A histidine on a strand, with a second histidine close beside it, was the most distinctive feature of this site on a bacterial HIT (histidine triad) family protein. The binder was a helical miniprotein of 89 residues. All structures and binding outcomes here were computed, and none was measured in an experiment.

Target sequence: MSRQAKELMIHEDEMFSLEQSATCPIPGYLILRLKGPEASQAQLPKKTAQLLGVMLNRVAGAIEQAVKPERVYVLSFCEIEPRLHFHLFPRTAWLLKEYFKANDCANDPVNGPMLFEWARSAFGPGSQMPQGTPDLETACGIMRDILK

Starting binder: GKEKLRQKLAKAIKELMELVEEILKETKDEKVKKAARKALKKVERIREKLLSKPGMSESEMKRQMMWVAINKADAEELLVKVERERKES

Folding the sequences together gives this model.
């Protein structure tokens, strides 16, 4: 495992790996991947499906403690990577403020998919986060401790 | 406007095509290759329709933008994983 992969790994066991996004440094943006054979979510063995439900709950809780988001978006499409995986994306107040400012849309209902797309474009690798956002290393440490 | 959306979609299409092409070059996983080829064909069809006459309506451009953006996010994360696997093997 490379140095970068070790620094971004939040949790790993026989069934799951959980990493902070390598391409979008928004603290608490995690990718949950299932190990083992590729299967649609509907085709998972019952035990695996139950453990996935528990894992998604645990991961969302860890994100909430570490970065205090107003929402945790959960996305899973698997069109290019066919193995089952989930983006858990922290929609925080600071991110929403930046989204409204950049898109001049404070009077509209929050459009989650647009915010997600915008955020990945606005905060690529090496991006500096706005003042007052959670520190990435600190957030990762908190999430690791919770998920231990 | 419609033209600003068109320019944004064209840029996102180009970026997704480049990501998928790089994944195809770098991956050793045949299941990923199969999925990436299917994704490349779809993004090529979206590009062709965007460039066609009569082009795309604004509502269609918004729908395609969402598909392209979501798959761009997945492709970006996948490419990092593929590149790590190449270096570690």
């Amino acid at each position: 495992m490379s140095r970068q992969a070790k620094e971004l790994m939040i949790h790993e066991d026989e069934m799951f790996s959980l990493e902070q996004s390598a391409t979008c440094p928004i603290p608490g943006y995690l990718i949950l991947r299932l190990k083992g054979p590729e299967a649609s979510q509907a085709q998972l063995p019952k035990k695996t499906a139950q453990l996935l439900g528990v894992m998604l709950n645990r991961v969302a809780g860890a994100i909430e403690q570490a970065v205090k988001p107003e929402r945790v978006y959960v996305l899973s499409f698997c069109e290019i990577e066919p193995r089952l995986h989930f983006h858990l994306f922290p929609r925080t107040a600071w991110l929403l403020k930046e989204y409204f400012k950049a898109n001049d849309c404070a009077n509209d209902p929050v459009n989650g998919p647009m915010l997600f797309e915008w955020a990945r474009s606005a905060f690529g690798p090496g991006s500096q986060m706005p003042q007052g956002t959670p520190d990435l290393e600190t957030a990762c440490g908190i999430m690791r401790d919770i998920l231990k | 406007g419609k033209e600003k959306l068109r320019q944004k979609l064209a840029k996102a299409i180009k970026e997704l095509m480049e990501l998928v092409e790089e994944i195809l070059k770098e991956t050793k996983d045949e299941k990923v290759k199969k999925a990436a080829r299917k994704a490349l064909k779809k993004v090529e069809r979206i590009r062709e329709k965007l460039l066609s006459k009569p082009g795309m309506s604004e509502s269609e451009m918004k729908r395609q933008m969402m598909w392209v953006a979501i798959n761009k996010a997945d492709a970006e994360e996948l490419l990092v994983k593929v590149e790590r696997e190449r270096k570690e093997s």

At the start, the binder's third helix made most of the contacts. Its D74 hydrogen-bonded to target H85 and H87, its E76 and E77 paired with target R120, and its A69 and A73 lay against the target helix bearing F116 and E117. The second helix touched the target loop at I80. Each design was compared with the baseline, the best binder up to that point.

The predicted outcome of K11R for engagement of the target was no change. Neither side chain made a steady contact from this spot on the first helix, and the baseline stood.

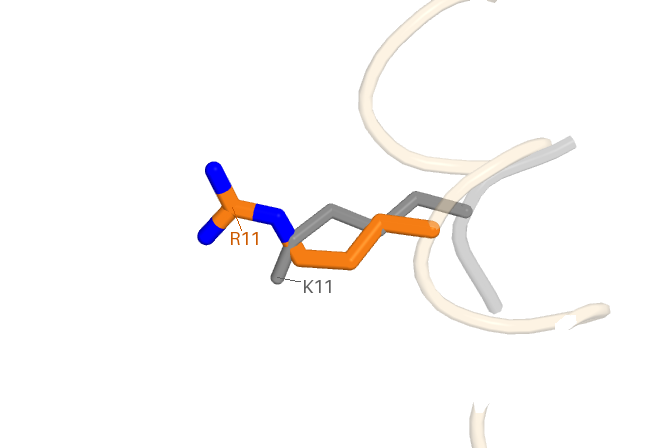
K11R, with no target residue near enough to draw; close-ups show the old side chain in gray, the new in orange and target residues in blue. The close-ups each come from a single predicted structure, whose polar contacts are dashed; the text follows the consensus of the predictions, so the two can differ.

In a word, the prediction for A73V was worse. Alanine had rested against target F116 and R120, and valine also reached H87. Binder D74 lost its hydrogen bond to that histidine and bonded to the target backbone at E79 to E81. The branched side chain probably crowded a tight spot, and it was dropped.

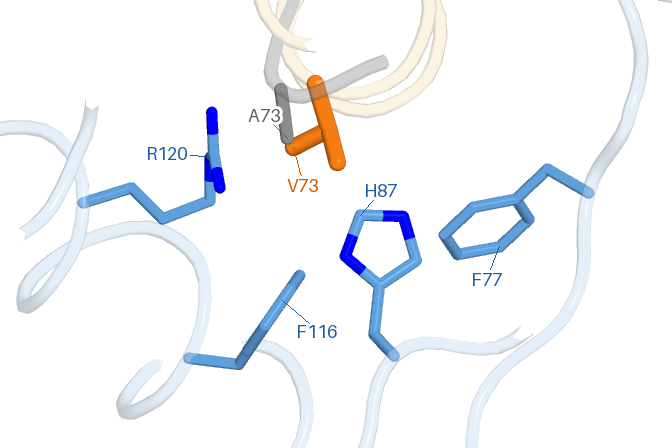
A73V with target F77, H87, F116 and R120.

Compared with the baseline, the binder carrying A69D and A73G showed a large loss of predicted affinity. The model could not place it with confidence. Aspartate would have put a negative charge against target E117, while glycine removed the methyl facing F116 and tends to weaken helices. Either could have been responsible.

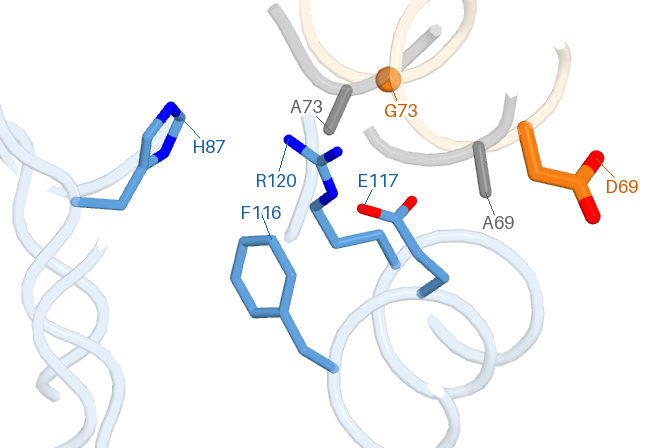
A69D and A73G with target H87, F116, E117 and R120.

The A35N variant's predicted affinity rose above the baseline. On the second helix, alanine had simply touched target I80. Asparagine kept that contact, reached E79 and hydrogen-bonded to the backbone of both. A short amide suits exposed loop backbone, which probably explained the gain. This design became the baseline.

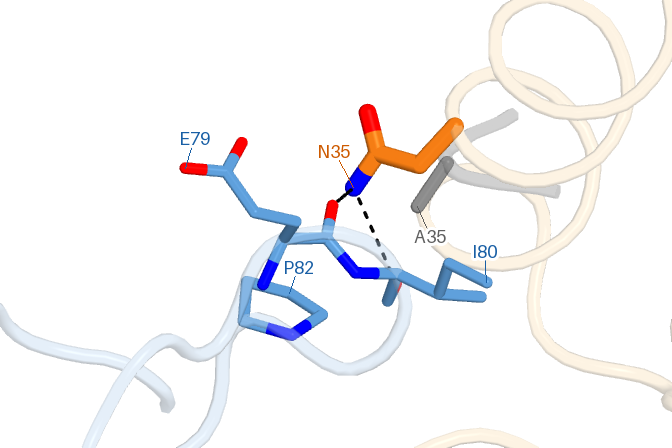
A35N with target E79, I80 and P82.

With K31R and R86K, binding held steady, per the model. On the second helix, arginine gave up the lysine's salt bridge to target E38 for a backbone hydrogen bond at P37 and contact with P82, close to the like-charged R83. These changes may have cancelled out. Binder position 86 had no steady contact either way, and neither substitution was kept.

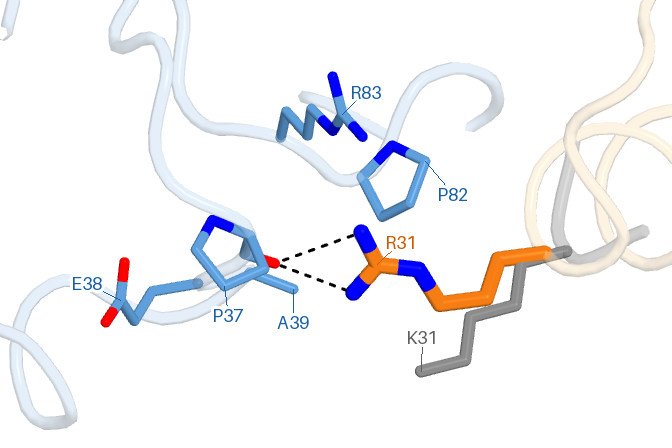
K31R with target P37, E38, P82 and R83.

The predicted outcome of K31R with I70E was a loss. Binder R31 again left target E38 for P37. On the third helix, glutamate lay against target F77 as isoleucine had, while binder D74 traded target H87 for the nearby loop backbone. A charge with no evident partner may have been costly, and the baseline was retained.

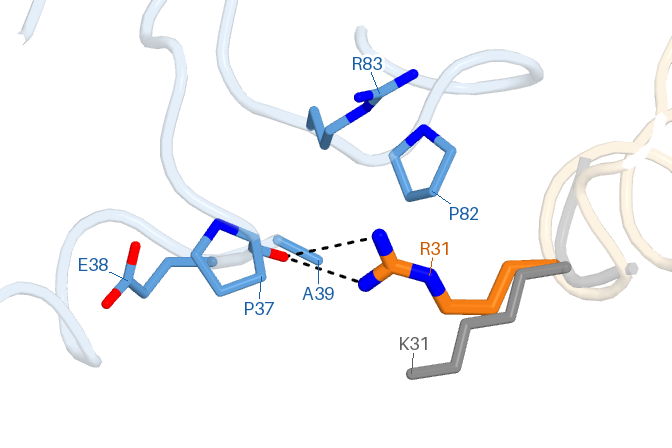
K31R with target P37, E38, P82 and R83.

For I13A with I70E, the one-word prediction was worse. Binder position 13 made no steady target contact before or after, although a smaller side chain could have loosened the binder's own fold. E70 again merely touched target F77, and binder D74 again let go of H87. The shared pattern suggested that the glutamate, in this setting, disturbed the histidine contact.

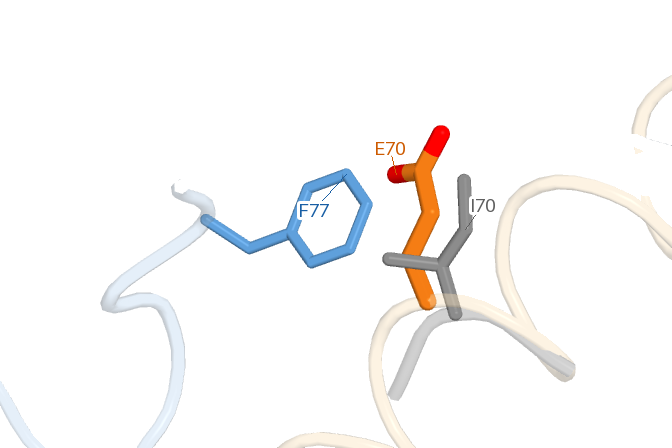
I70E with target F77.

Relative to the baseline, the binder with D74A and V80I suffered a large drop in predicted affinity. No reliable pose emerged. Alanine could not replace the aspartate's hydrogen bond to target H87, a plausible cause, but the extra bulk at binder position 80, facing target A22, was not tested separately.

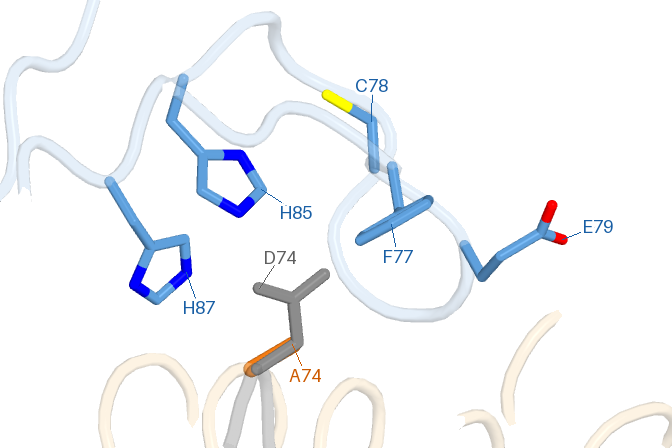
D74A with target F77, C78, E79, H85 and H87.

The modelled affinity of the D74W and R84M variant sank far below the baseline. Its placement was also uncertain. Tryptophan put a large ring where a small carboxylate had met target H87, and methionine could not form the arginine's salt bridge to target E19. Their separate costs remained unknown.

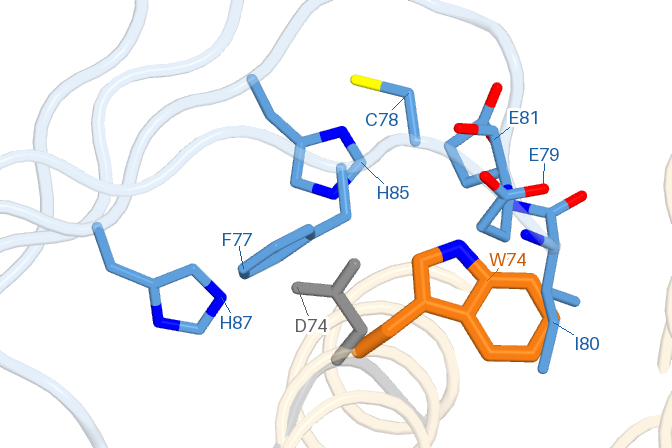
D74W, laid onto the earlier design's pose, with target F77 to E81, H85 and H87.

With K8A and I70E, binding rose, per the model. Binder K8 had no steady contact in this baseline, and alanine only grazed target M114. This time E70 reached target L75 and hydrogen-bonded to the backbone of F77, and binder D74 kept H87. The first helix gained contacts, K4 with the target's N103 backbone and A12 with E117, while N35 lost target E79. Trimming the lysine may have allowed a fit that satisfied the glutamate, though K8A was never tested alone. Both were carried forward.

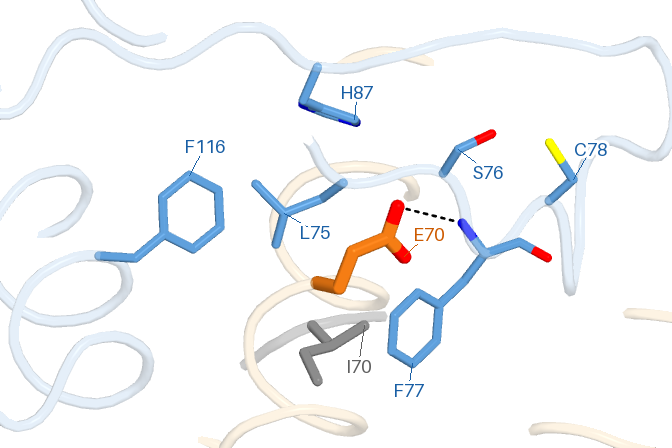
I70E with target L75, S76, F77, C78, H87 and F116.

The predicted outcome of V32M with D74H was a large loss. Binder position 32 only brushed the target loop at I80 and E81 in either form. Histidine at 74 kept the bond to target H85 but lost H87. As with alanine and tryptophan, removal of the carboxylate was the likelier cause, although it was not isolated.

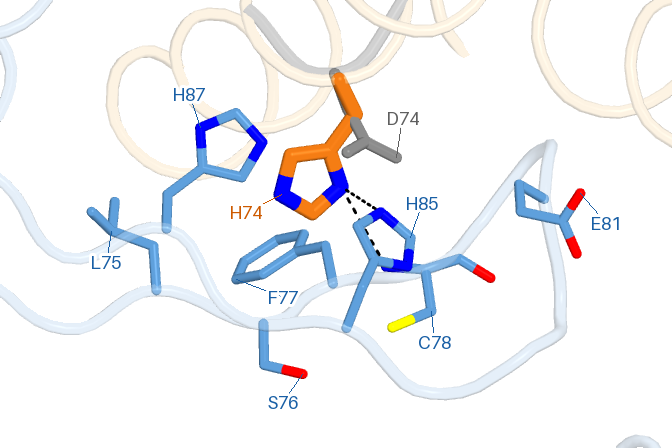
D74H with target F77, C78, E81, H85 and H87.

Summed up in a word, M66P was predicted to be worse. Methionine had lain against target F77 and P113, whereas proline made no steady contact. Binder M65 also lost target P113, and the first helix lost N103 and E117. Proline probably both removed a hydrophobic contact and distorted the third helix.

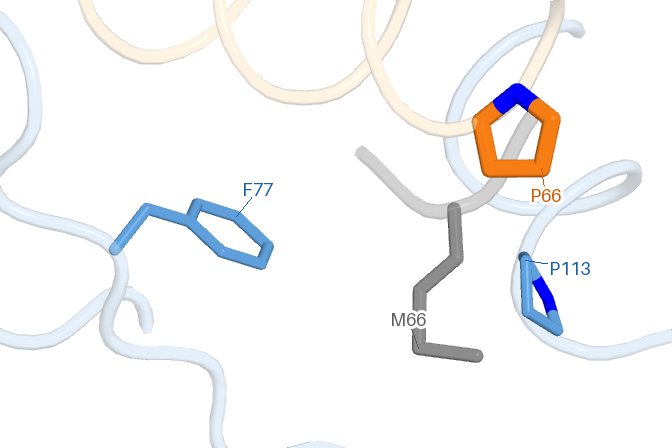
M66P with target F77 and P113.

Against the baseline, the binder carrying K31R and K62N showed a gain in predicted affinity. Here arginine preserved the salt bridge to target E38. On the third helix, K62 had only skimmed target N111 and P113, while the shorter asparagine hydrogen-bonded to N111. Binder L5 also met target M114. The new amide pairing was a plausible source of the gain, but credit could not be divided. Both substitutions entered the baseline.

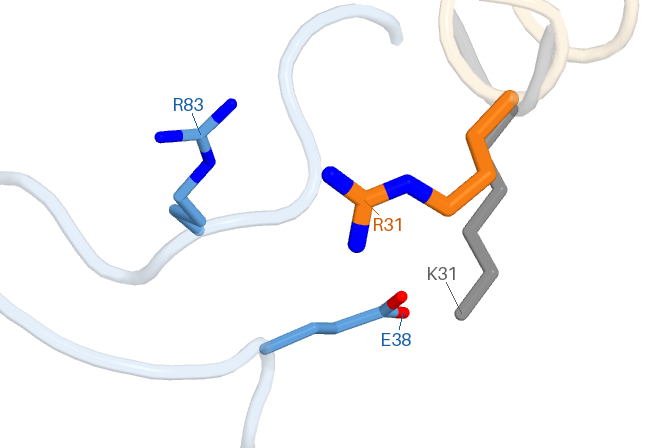
K31R with target E38 and R83.

The K14E variant's computed affinity stayed about level with the baseline. This first-helix position had no steady target contact with either charge, so the reversal apparently mattered little. It was not kept.

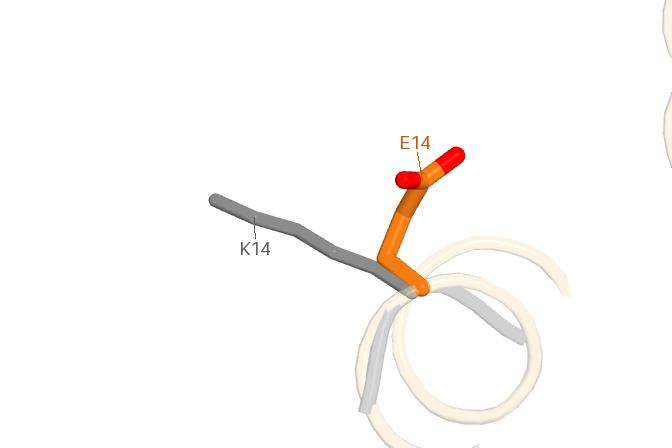
K14E, with no target residue near enough to draw.

With A12M and V32I, binding dropped sharply, per the model. Methionine touched target E117 as alanine had, and isoleucine settled against target E81. However, binder K4, L5 and N62 lost target N103, M114 and N111, respectively. The longer residue at 12 may have wedged that end of the binder away.

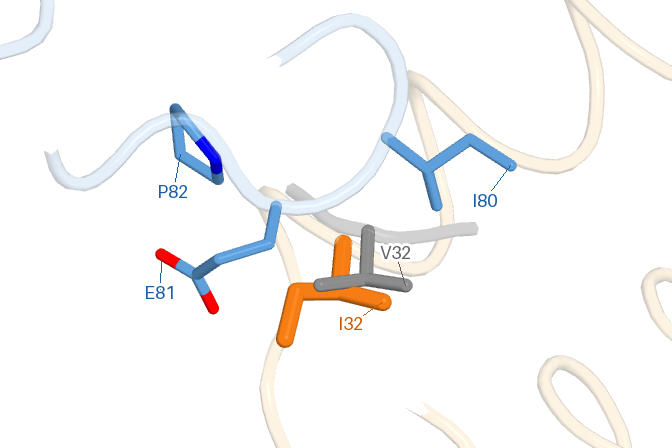
V32I with target I80, E81 and P82.

The predicted outcome of K11R with A12M was a loss. Arginine gave up the lysine's faint contact with target S121, and methionine again lay on E117. The same contacts to target N103, M114 and N111 disappeared. Since K11R had been neutral on an earlier baseline, bulk at binder position 12 was the likely cause.

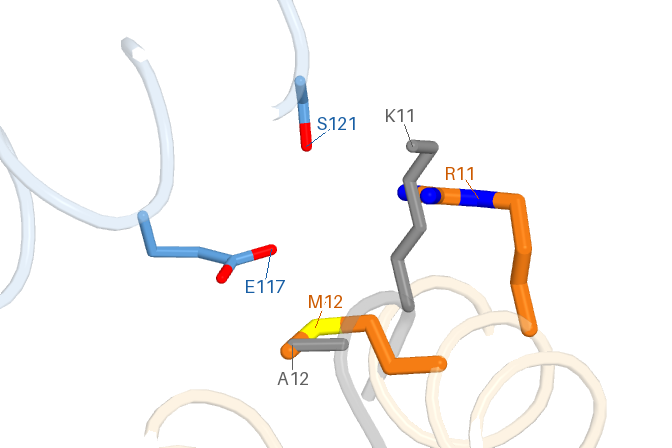
K11R and A12M with target E117 and S121.

The prediction for K11R with L24I was, in a word, neutral. Arginine grazed target S121 just as lysine had, and position 24 on the first helix had no steady contact in either form. The baseline stood, and the case against A12M grew stronger.

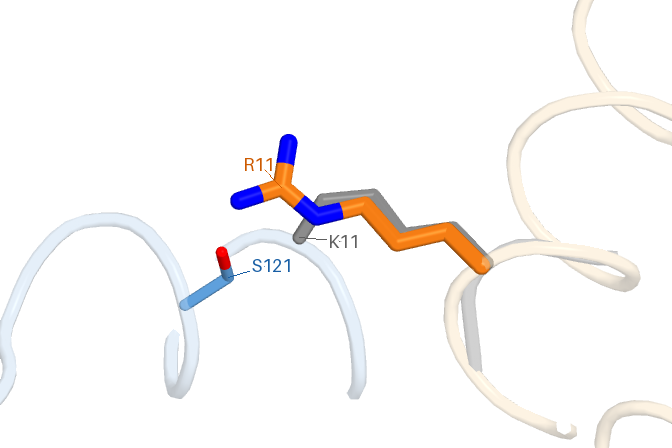
K11R with target S121.

Compared with the baseline, the binder carrying N35T and E70N showed a large loss of predicted affinity. Threonine kept the backbone hydrogen bond to target I80 and added contact with P82. Asparagine at 70 still touched target F77 but lost its backbone and L75, perhaps because it was too short. That looked the more damaging change, though neither was tested alone.

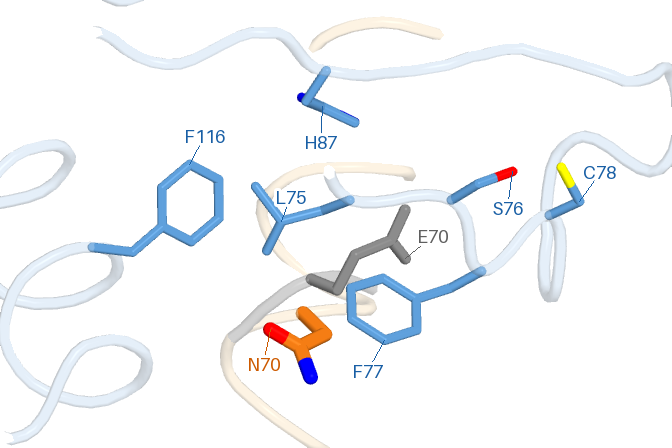
E70N with target L75, S76, F77, C78, H87 and F116.

The best design overall carried K8A, K31R, A35N, K62N and I70E. It was predicted to bind far better than the starting binder, with a confidently modelled interface.

Final binder: GKEKLRQALAKAIKELMELVEEILKETKDERVKKNARKALKKVERIREKLLSKPGMSESEMNRQMMWVAENKADAEELLVKVERERKES

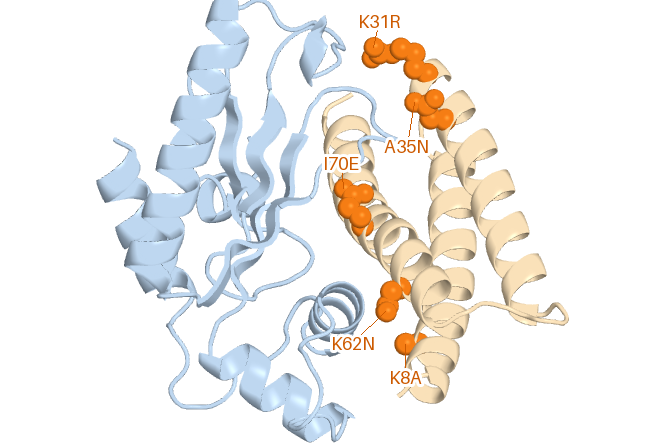
The final complex, with the target in pale blue, the binder in pale orange and side chains that differ from the start as orange spheres.

The predictions favored a third helix with aspartate at 74 facing target H85 and H87, alanine at 69 and 73 against F116, and methionine at 66 against P113. Around this core they favored well-placed hydrogen bonds, from binder N35 to the target's I80 backbone, N62 to N111, and E70 to the F77 backbone. The glutamate appeared in an improved design only alongside A8. The best design also kept charge pairs from binder E76 and E77 to target R120, R31 to E38, and R84 to E19, though their individual worth was not established.

The predictions argued against replacing binder D74, adding bulk at 12 or 73, and putting proline at 66. They also disfavored the pairs A69D with A73G and N35T with E70N. The substitutions tried at binder positions 11, 14, 24 and 86, at or beyond the edge of the interface, appeared to make little difference.